# Side-chain replacements in a minibinder against YtzH-like protein

Target, YtzH-like protein: MPISNQHKIGLLCDILKNQADEHYMTDDEASQITRLLQSLSNDPSVDQSIKQIIGEISEQHQLNHEPFLQENVEQWLTGMNQITFDSNTGHSPGNNYK

Starting minibinder: SPAFVELFAALAEESDPGYRNYFRRRMGKFSKEEVEIVLEALRNNPNARREYIEIAERALAALS

Nothing here is measured experimentally; all structures and binding effects are computational predictions.

## Phe4→Leu

Variant Phe4→Leu is predicted to bind about as well as the starting design. Phe4, in the binder's first helix, only grazes target Phe85, so its ring probably contributes little, although the leucine variant cannot be placed reliably on the target. The starting design remains the template, meaning the best design so far, on which each variant is built.

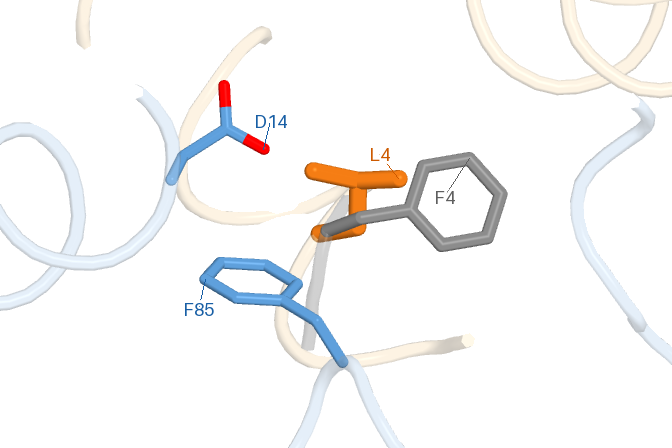
Phe4→Leu with target Asp14 and Phe85; close-ups show the old side chain in gray, the new one in orange and target residues in blue. Only one of the repeated predictions is pictured each time, with dashes for its possible hydrogen bonds; some don't hold up in repeat predictions, and the text doesn't count them.

## Arg26→Asn

The binder bearing Arg26→Asn is predicted to underperform the template. From binder helix 2, Arg26 lies against target Asp14 and forms a salt bridge with it. The variant has no dependable pose, but a shorter, neutral side chain plausibly lacks the reach and charge this acidic site favors. Arg26 stays.

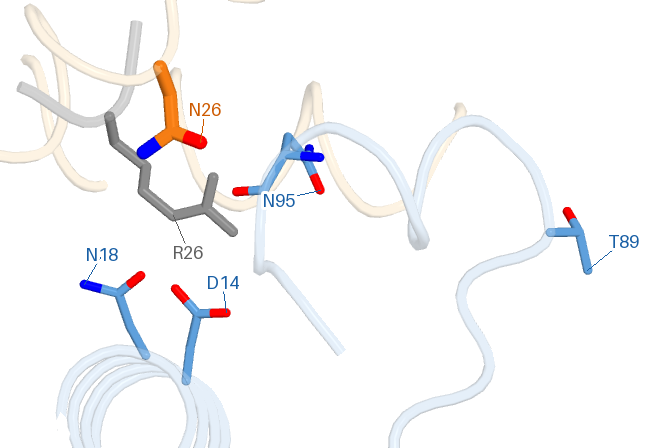
Arg26→Asn with target Asp14, Asn18, Thr89 and Asn95.

## Ala10→Leu/Arg25→Leu

The computed binding outlook for Ala10→Leu/Arg25→Leu is negative. In the template, Ala10 in helix 1 rests against target His7, while Arg25 in helix 2 skims target Thr26 and Glu29. Neither leucine can be positioned with confidence, and because they arrive together, the loss cannot be assigned to either. The pair is dropped.

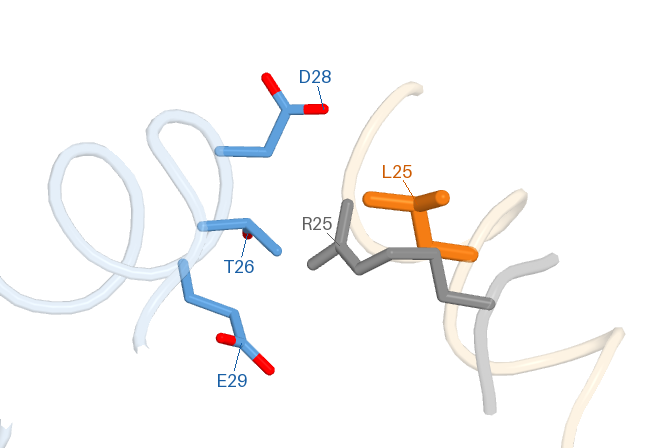
Arg25→Leu with target Thr26, Asp28 and Glu29.

## Glu14→Arg

Modelling places Glu14→Arg below the template. Glu14, in a binder loop, contacts target Ile3 and hydrogen-bonds to its backbone. A glutamate side chain accepts hydrogen bonds whereas arginine's donates them, so that link may be lost, though the variant's pose is too uncertain to tell. Glu14 is retained.

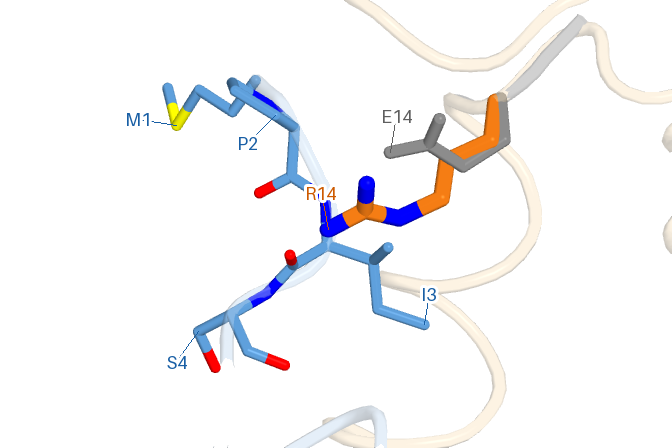
Glu14→Arg laid onto the template's pose, with target Met1, Pro2, Ile3 and Ser4.

## Glu34→Arg/Ile37→Met

The predicted outcome of Glu34→Arg/Ile37→Met is a gain in binding. Both positions lie in binder helix 3, and neither original residue has a consistent target contact. Arg34 now hydrogen-bonds to the backbone of target Asp86, while Met37 remains unengaged. Elsewhere, binder Arg26 gains a hydrogen bond to the backbone of target Phe85, binder Phe30 settles against that same residue, and binder Lys29 stops packing against target Glu22.

A long hydrogen-bond donor at position 34 is a plausible explanation, but neither replacement is tested alone. Both enter the template.

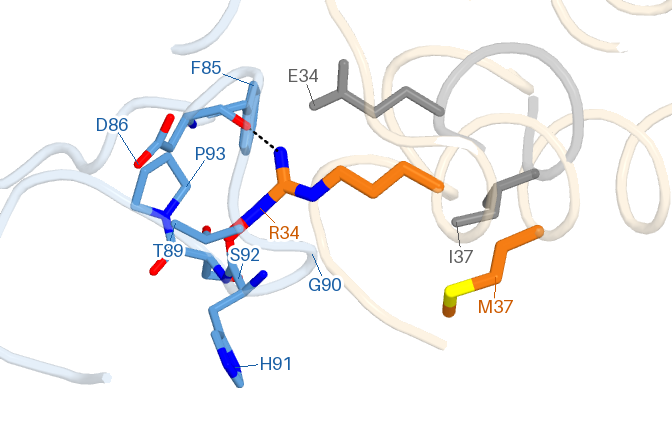
Glu34→Arg/Ile37→Met with target residues including Phe85, Asp86 and Thr89.

## Tyr22→Arg

Variant Tyr22→Arg is modelled as a severely compromised binder. Tyr22, in binder helix 2, lies against target Leu11, Asp14 and Ile15 and hydrogen-bonds to target Asp14 and Asn18. Tyrosine suits this mixed surface because it joins a broad nonpolar ring to a polar tip. Arginine probably cannot stand in for the ring, and it yields no reliable pose. The template keeps Tyr22.

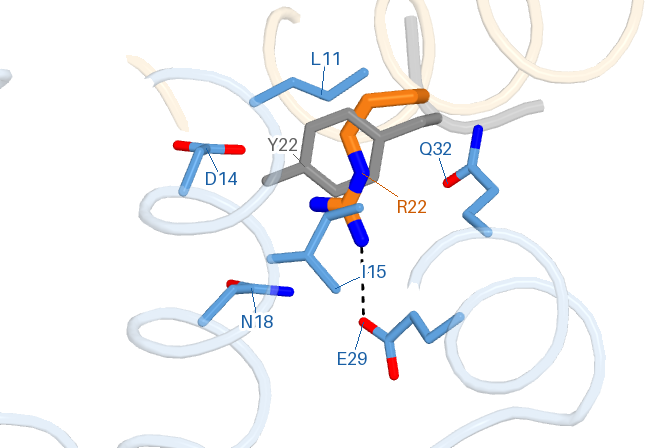
Tyr22→Arg with target Leu11, Asp14, Ile15, Asn18, Glu29 and Gln32.

## Leu7→Trp

The binder bearing Leu7→Trp is expected to underperform the template. Leu7, in binder helix 1, fits against target His7, Leu11 and Phe85. Tryptophan is also hydrophobic, but its large, rigid ring system may be the wrong shape for that space; the variant's placement is too uncertain to confirm this. Leu7 stays.

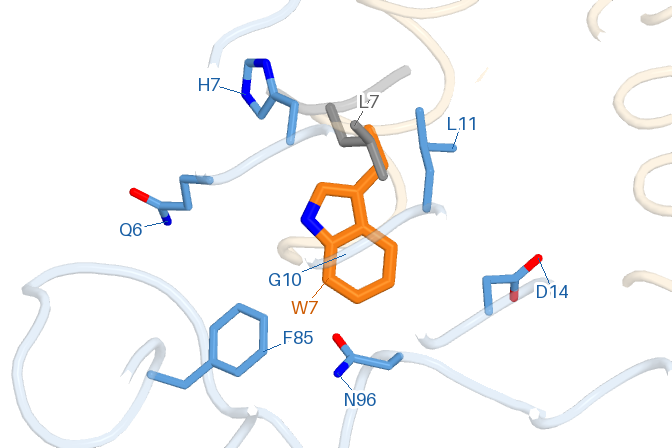
Leu7→Trp with target residues including His7, Gly10, Leu11 and Phe85.

## Arg26→Leu

For Arg26→Leu, the predicted binding outlook is strongly negative. In the current template, Arg26 forms a salt bridge with target Asp14, lies along target Asn18 and hydrogen-bonds to the backbone of target Phe85. A leucine side chain can make neither polar interaction, and no trustworthy pose emerges. Together with the asparagine result, this suggests that the position needs length and positive charge. Arg26 is kept.

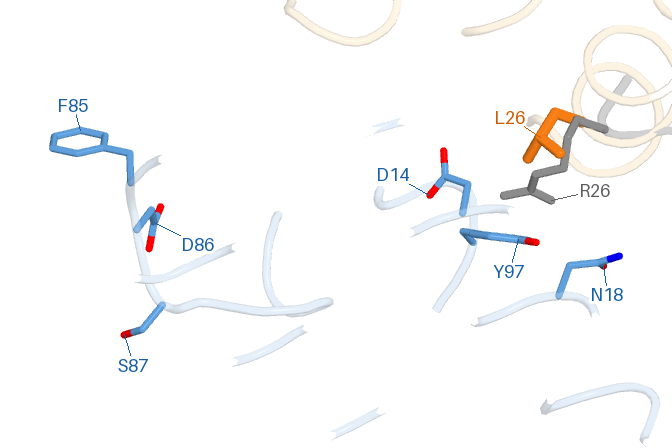
Arg26→Leu with target residues including Asp14, Asn18 and Phe85.

## Phe8→Tyr

Prediction places Phe8→Tyr far above the template. Phe8, in binder helix 1, only brushes target Phe85, whereas Tyr8 sits against target Asp14 and hydrogen-bonds to it. The sole chemical difference is a hydroxyl, which appears to give an underused ring a polar anchor.

Nearby contacts change too. Binder Leu7 trades target His7 and Phe85 for Gly10 and Asp14, binder Phe4 leaves target Phe85, and binder Tyr22 reaches target Glu29. The gain may therefore reflect a different seating as well as the new bond. Tyr8 joins the template.

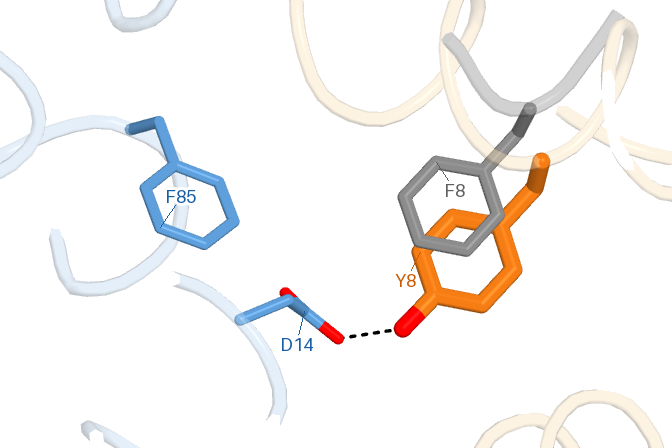
Phe8→Tyr with target Asp14 and Phe85.

## Ala10→Trp

The computed outcome of Ala10→Trp is no real change in binding. Binder Ala10 contacts target His7; tryptophan keeps that contact and adds target Leu11, while binder Glu14 loses its packing against target Pro2. The position evidently has room for a large side chain, but the changes may offset each other. The template retains Ala10.

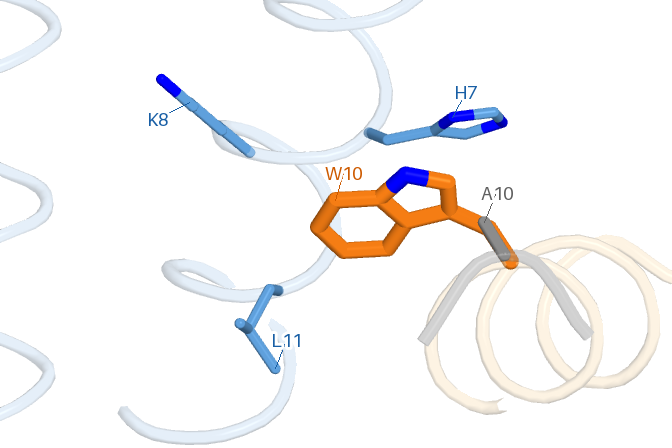
Ala10→Trp with target His7, Lys8 and Leu11.

## Tyr22→Arg alongside Tyr8

With Tyr8 present, variant Tyr22→Arg is again predicted to be a severely compromised binder. Arg22 still contacts target Leu11, Asp14 and Ile15, and forms salt bridges with target Asp14 and Glu29. However, tyrosine's hydrogen bonds to target Asn18 and the Ile15 backbone disappear.

The pose also shifts: binder Leu7 and Tyr8 no longer pack against target Asp14, although binder Arg26 gains a salt bridge to it. New charge pairs apparently cannot make up for the fit of the tyrosine, which stays.

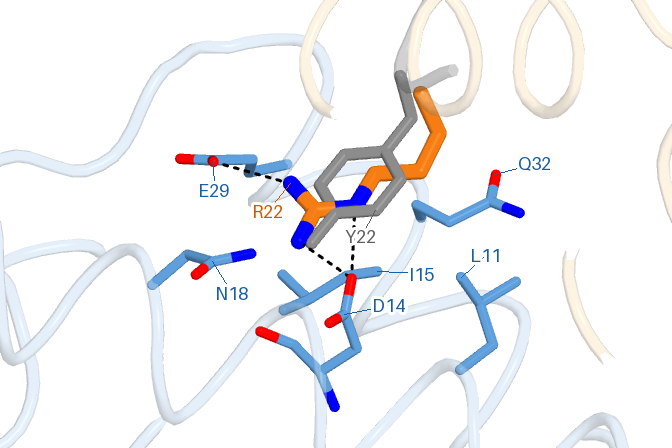
Tyr22→Arg with target Leu11, Asp14, Ile15, Asn18, Glu29 and Gln32.

## Tyr19→Arg

The binder bearing Tyr19→Arg is predicted to fall far short of the template. Tyr19, in binder helix 2, nestles against target Ile3, Leu11 and Gln32. In the variant's shifted pose, Arg19 makes only glancing contact with target Ile3 and Gln32. A charged, flexible side chain is probably a poor match for this largely nonpolar patch, and the replacement is dropped.

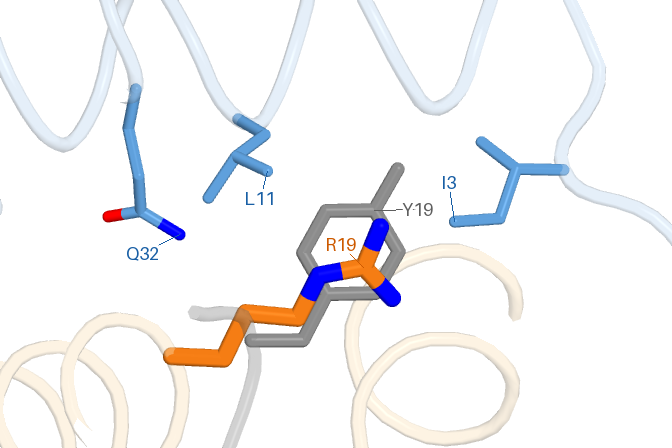
Tyr19→Arg with target Ile3, Leu11 and Gln32.

## Glu6→Asp/Tyr8→Phe

The modelled binding outlook for Glu6→Asp/Tyr8→Phe is strongly negative. Either acid at position 6 of binder helix 1 only skims target His7. Phe8 loses the hydrogen bond and packing with target Asp14, and the pose moves, returning binder Phe4 and Leu7 to target Phe85.

This mirrors the single Phe8→Tyr replacement, so the missing hydroxyl is the likely main cause, though Asp6 could contribute. Neither replacement is kept.

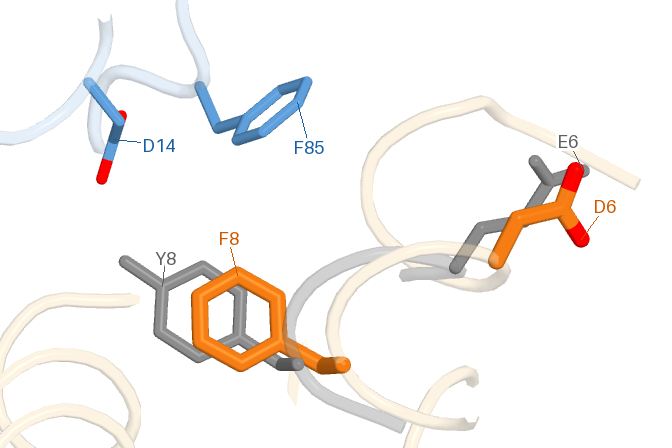
Glu6→Asp/Tyr8→Phe with target Asp14 and Phe85.

## Tyr19→Phe

Computation places Tyr19→Phe above the template. Binder Phe19 preserves the contacts with target Ile3, Leu11 and Gln32 and adds target Met1 and Pro2. Binder Arg25 gains packing against target Glu29, while binder Glu14 loses it against target Ile3.

Unlike Tyr8, binder Tyr19 shows no hydrogen bond to the target, so removing its hydroxyl plausibly costs little and lets the ring settle among nonpolar neighbors. Phe19 is carried into the template.

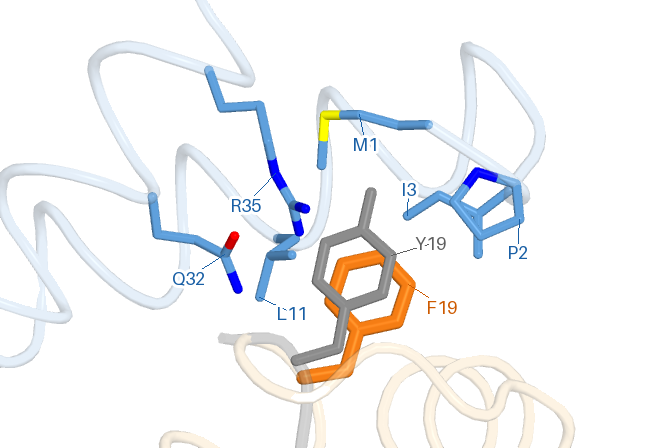
Tyr19→Phe with target Met1, Pro2, Ile3, Leu11, Gln32 and Arg35.

## Tyr22→Gln

The predicted outcome of Tyr22→Gln is a large loss of binding. Binder Gln22 still touches target Leu11 and Ile15, but lacks tyrosine's packing against target Asp14 and Glu29 and all its hydrogen bonds to the target. The binder shifts, with its Arg26 moving from target Asn18 to Asp14. Glutamine can form hydrogen bonds, yet seems unable to place them as the rigid ring does. Tyr22 remains.

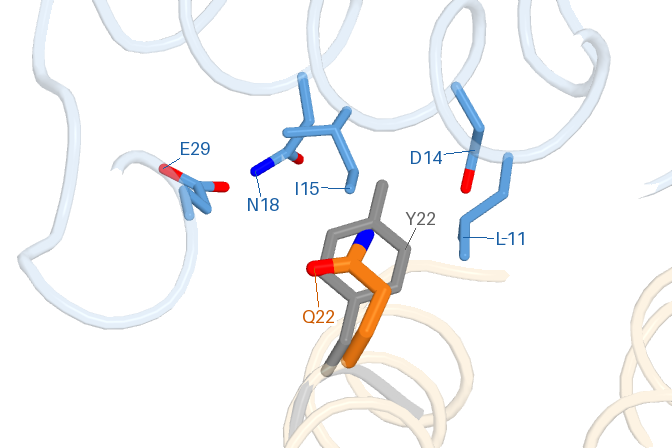
Tyr22→Gln with target Leu11, Asp14, Ile15, Asn18 and Glu29.

## Tyr22→Glu

Variant Tyr22→Glu is computed to be a far weaker binder than the template. It removes the ring that covers target Leu11 and Ile15 and would bring a negative charge near target Asp14 and Glu29. Repulsion may thus compound the lost packing, although there is no reliable pose to check. The template is unchanged.

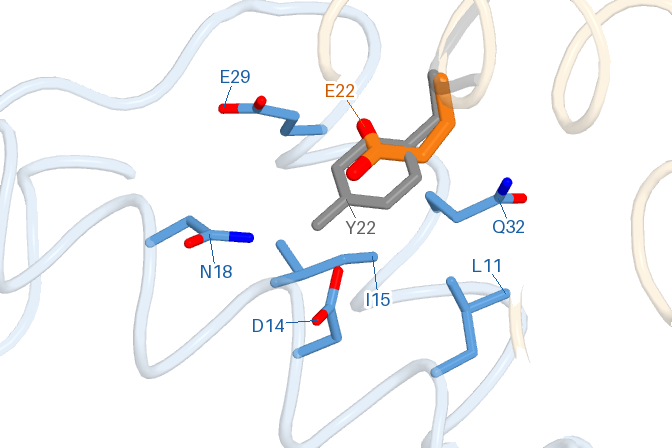
Tyr22→Glu laid onto the template's pose, with target residues including Leu11, Asp14, Ile15 and Glu29.

## Leu7→Ile

The binder bearing Leu7→Ile is predicted to underperform the template. Binder Ile7 keeps leucine's contacts with target Gly10 and Leu11 but loses target Asp14. As the pose shifts, binder Phe19 exchanges target Pro2 and Ile3 for Leu36, and target Gln32 hydrogen-bonds to binder Asp16 instead of the binder's Gly18 backbone. Isoleucine branches closer to the backbone than leucine, which may be enough to reseat the helix. Leu7 is retained.

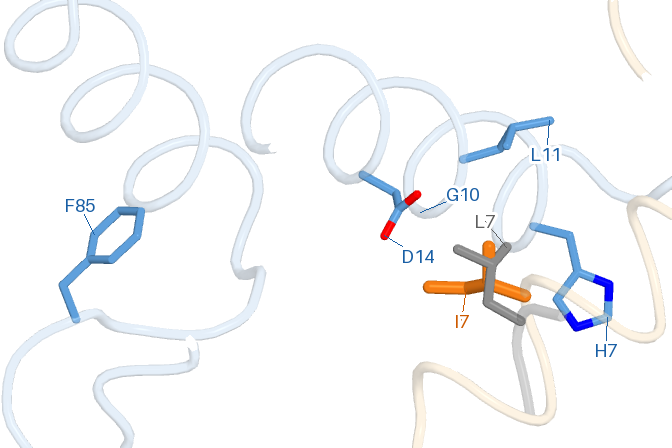
Leu7→Ile with target His7, Gly10, Leu11, Asp14 and Phe85.

## Leu7→Gln/Leu11→Val

The computed binding outlook for Leu7→Gln/Leu11→Val is strongly negative. Both leucines project from binder helix 1 onto target Leu11, and binder Leu7 also meets target Gly10 and Asp14. Making one polar and shortening the other probably erodes this hydrophobic contact, but the pose is unresolved and their effects cannot be separated. Both leucines stay.

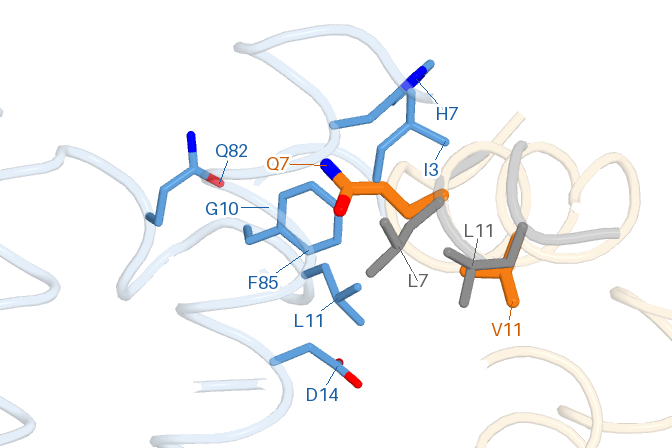
Leu7→Gln/Leu11→Val laid onto the template's pose, with target residues including Gly10, Leu11 and Asp14.

## The resulting design

The best design overall carries Phe8→Tyr/Tyr19→Phe/Glu34→Arg/Ile37→Met. It is predicted to bind far better than the start, and its interface is modelled with confidence.

Final sequence: SPAFVELYAALAEESDPGFRNYFRRRMGKFSKERVEMVLEALRNNPNARREYIEIAERALAALS

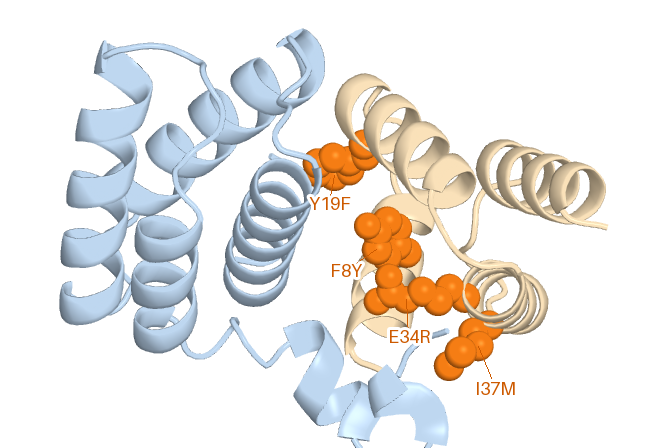
The whole final complex, with the target in pale blue, the binder in pale orange and side chains that differ from the start as orange spheres.

## What this target wants from a binder

The predictions favor aromatic residues matched to their surroundings. Binder positions 8 and 22 prefer tyrosine: both hydrogen-bond to target Asp14, and Tyr22 also bonds to target Asn18 while covering target Leu11 and Ile15. Position 19 prefers phenylalanine, which faces the target's Leu11 and its nonpolar N-terminal residues. Binder leucines 7 and 11 complete the cover over target Leu11.

Charged contacts surround this core. In the final model, binder Arg25 pairs with target Glu22 and Glu29, binder Arg26 with target Glu22, and binder Asp16 with target Arg35. Binder Arg34 and Met37 are favored as a pair, although neither appears in the final interface, so those contacts do not explain their benefit.

Binder positions 4 and 10 tolerate the single replacements tried, without a predicted gain. The predictions argue against swapping the rings at 19 or 22 for flexible polar or charged side chains, removing the hydroxyl at 8, reshaping Leu7, neutralizing Arg26 or reversing the charge of Glu14.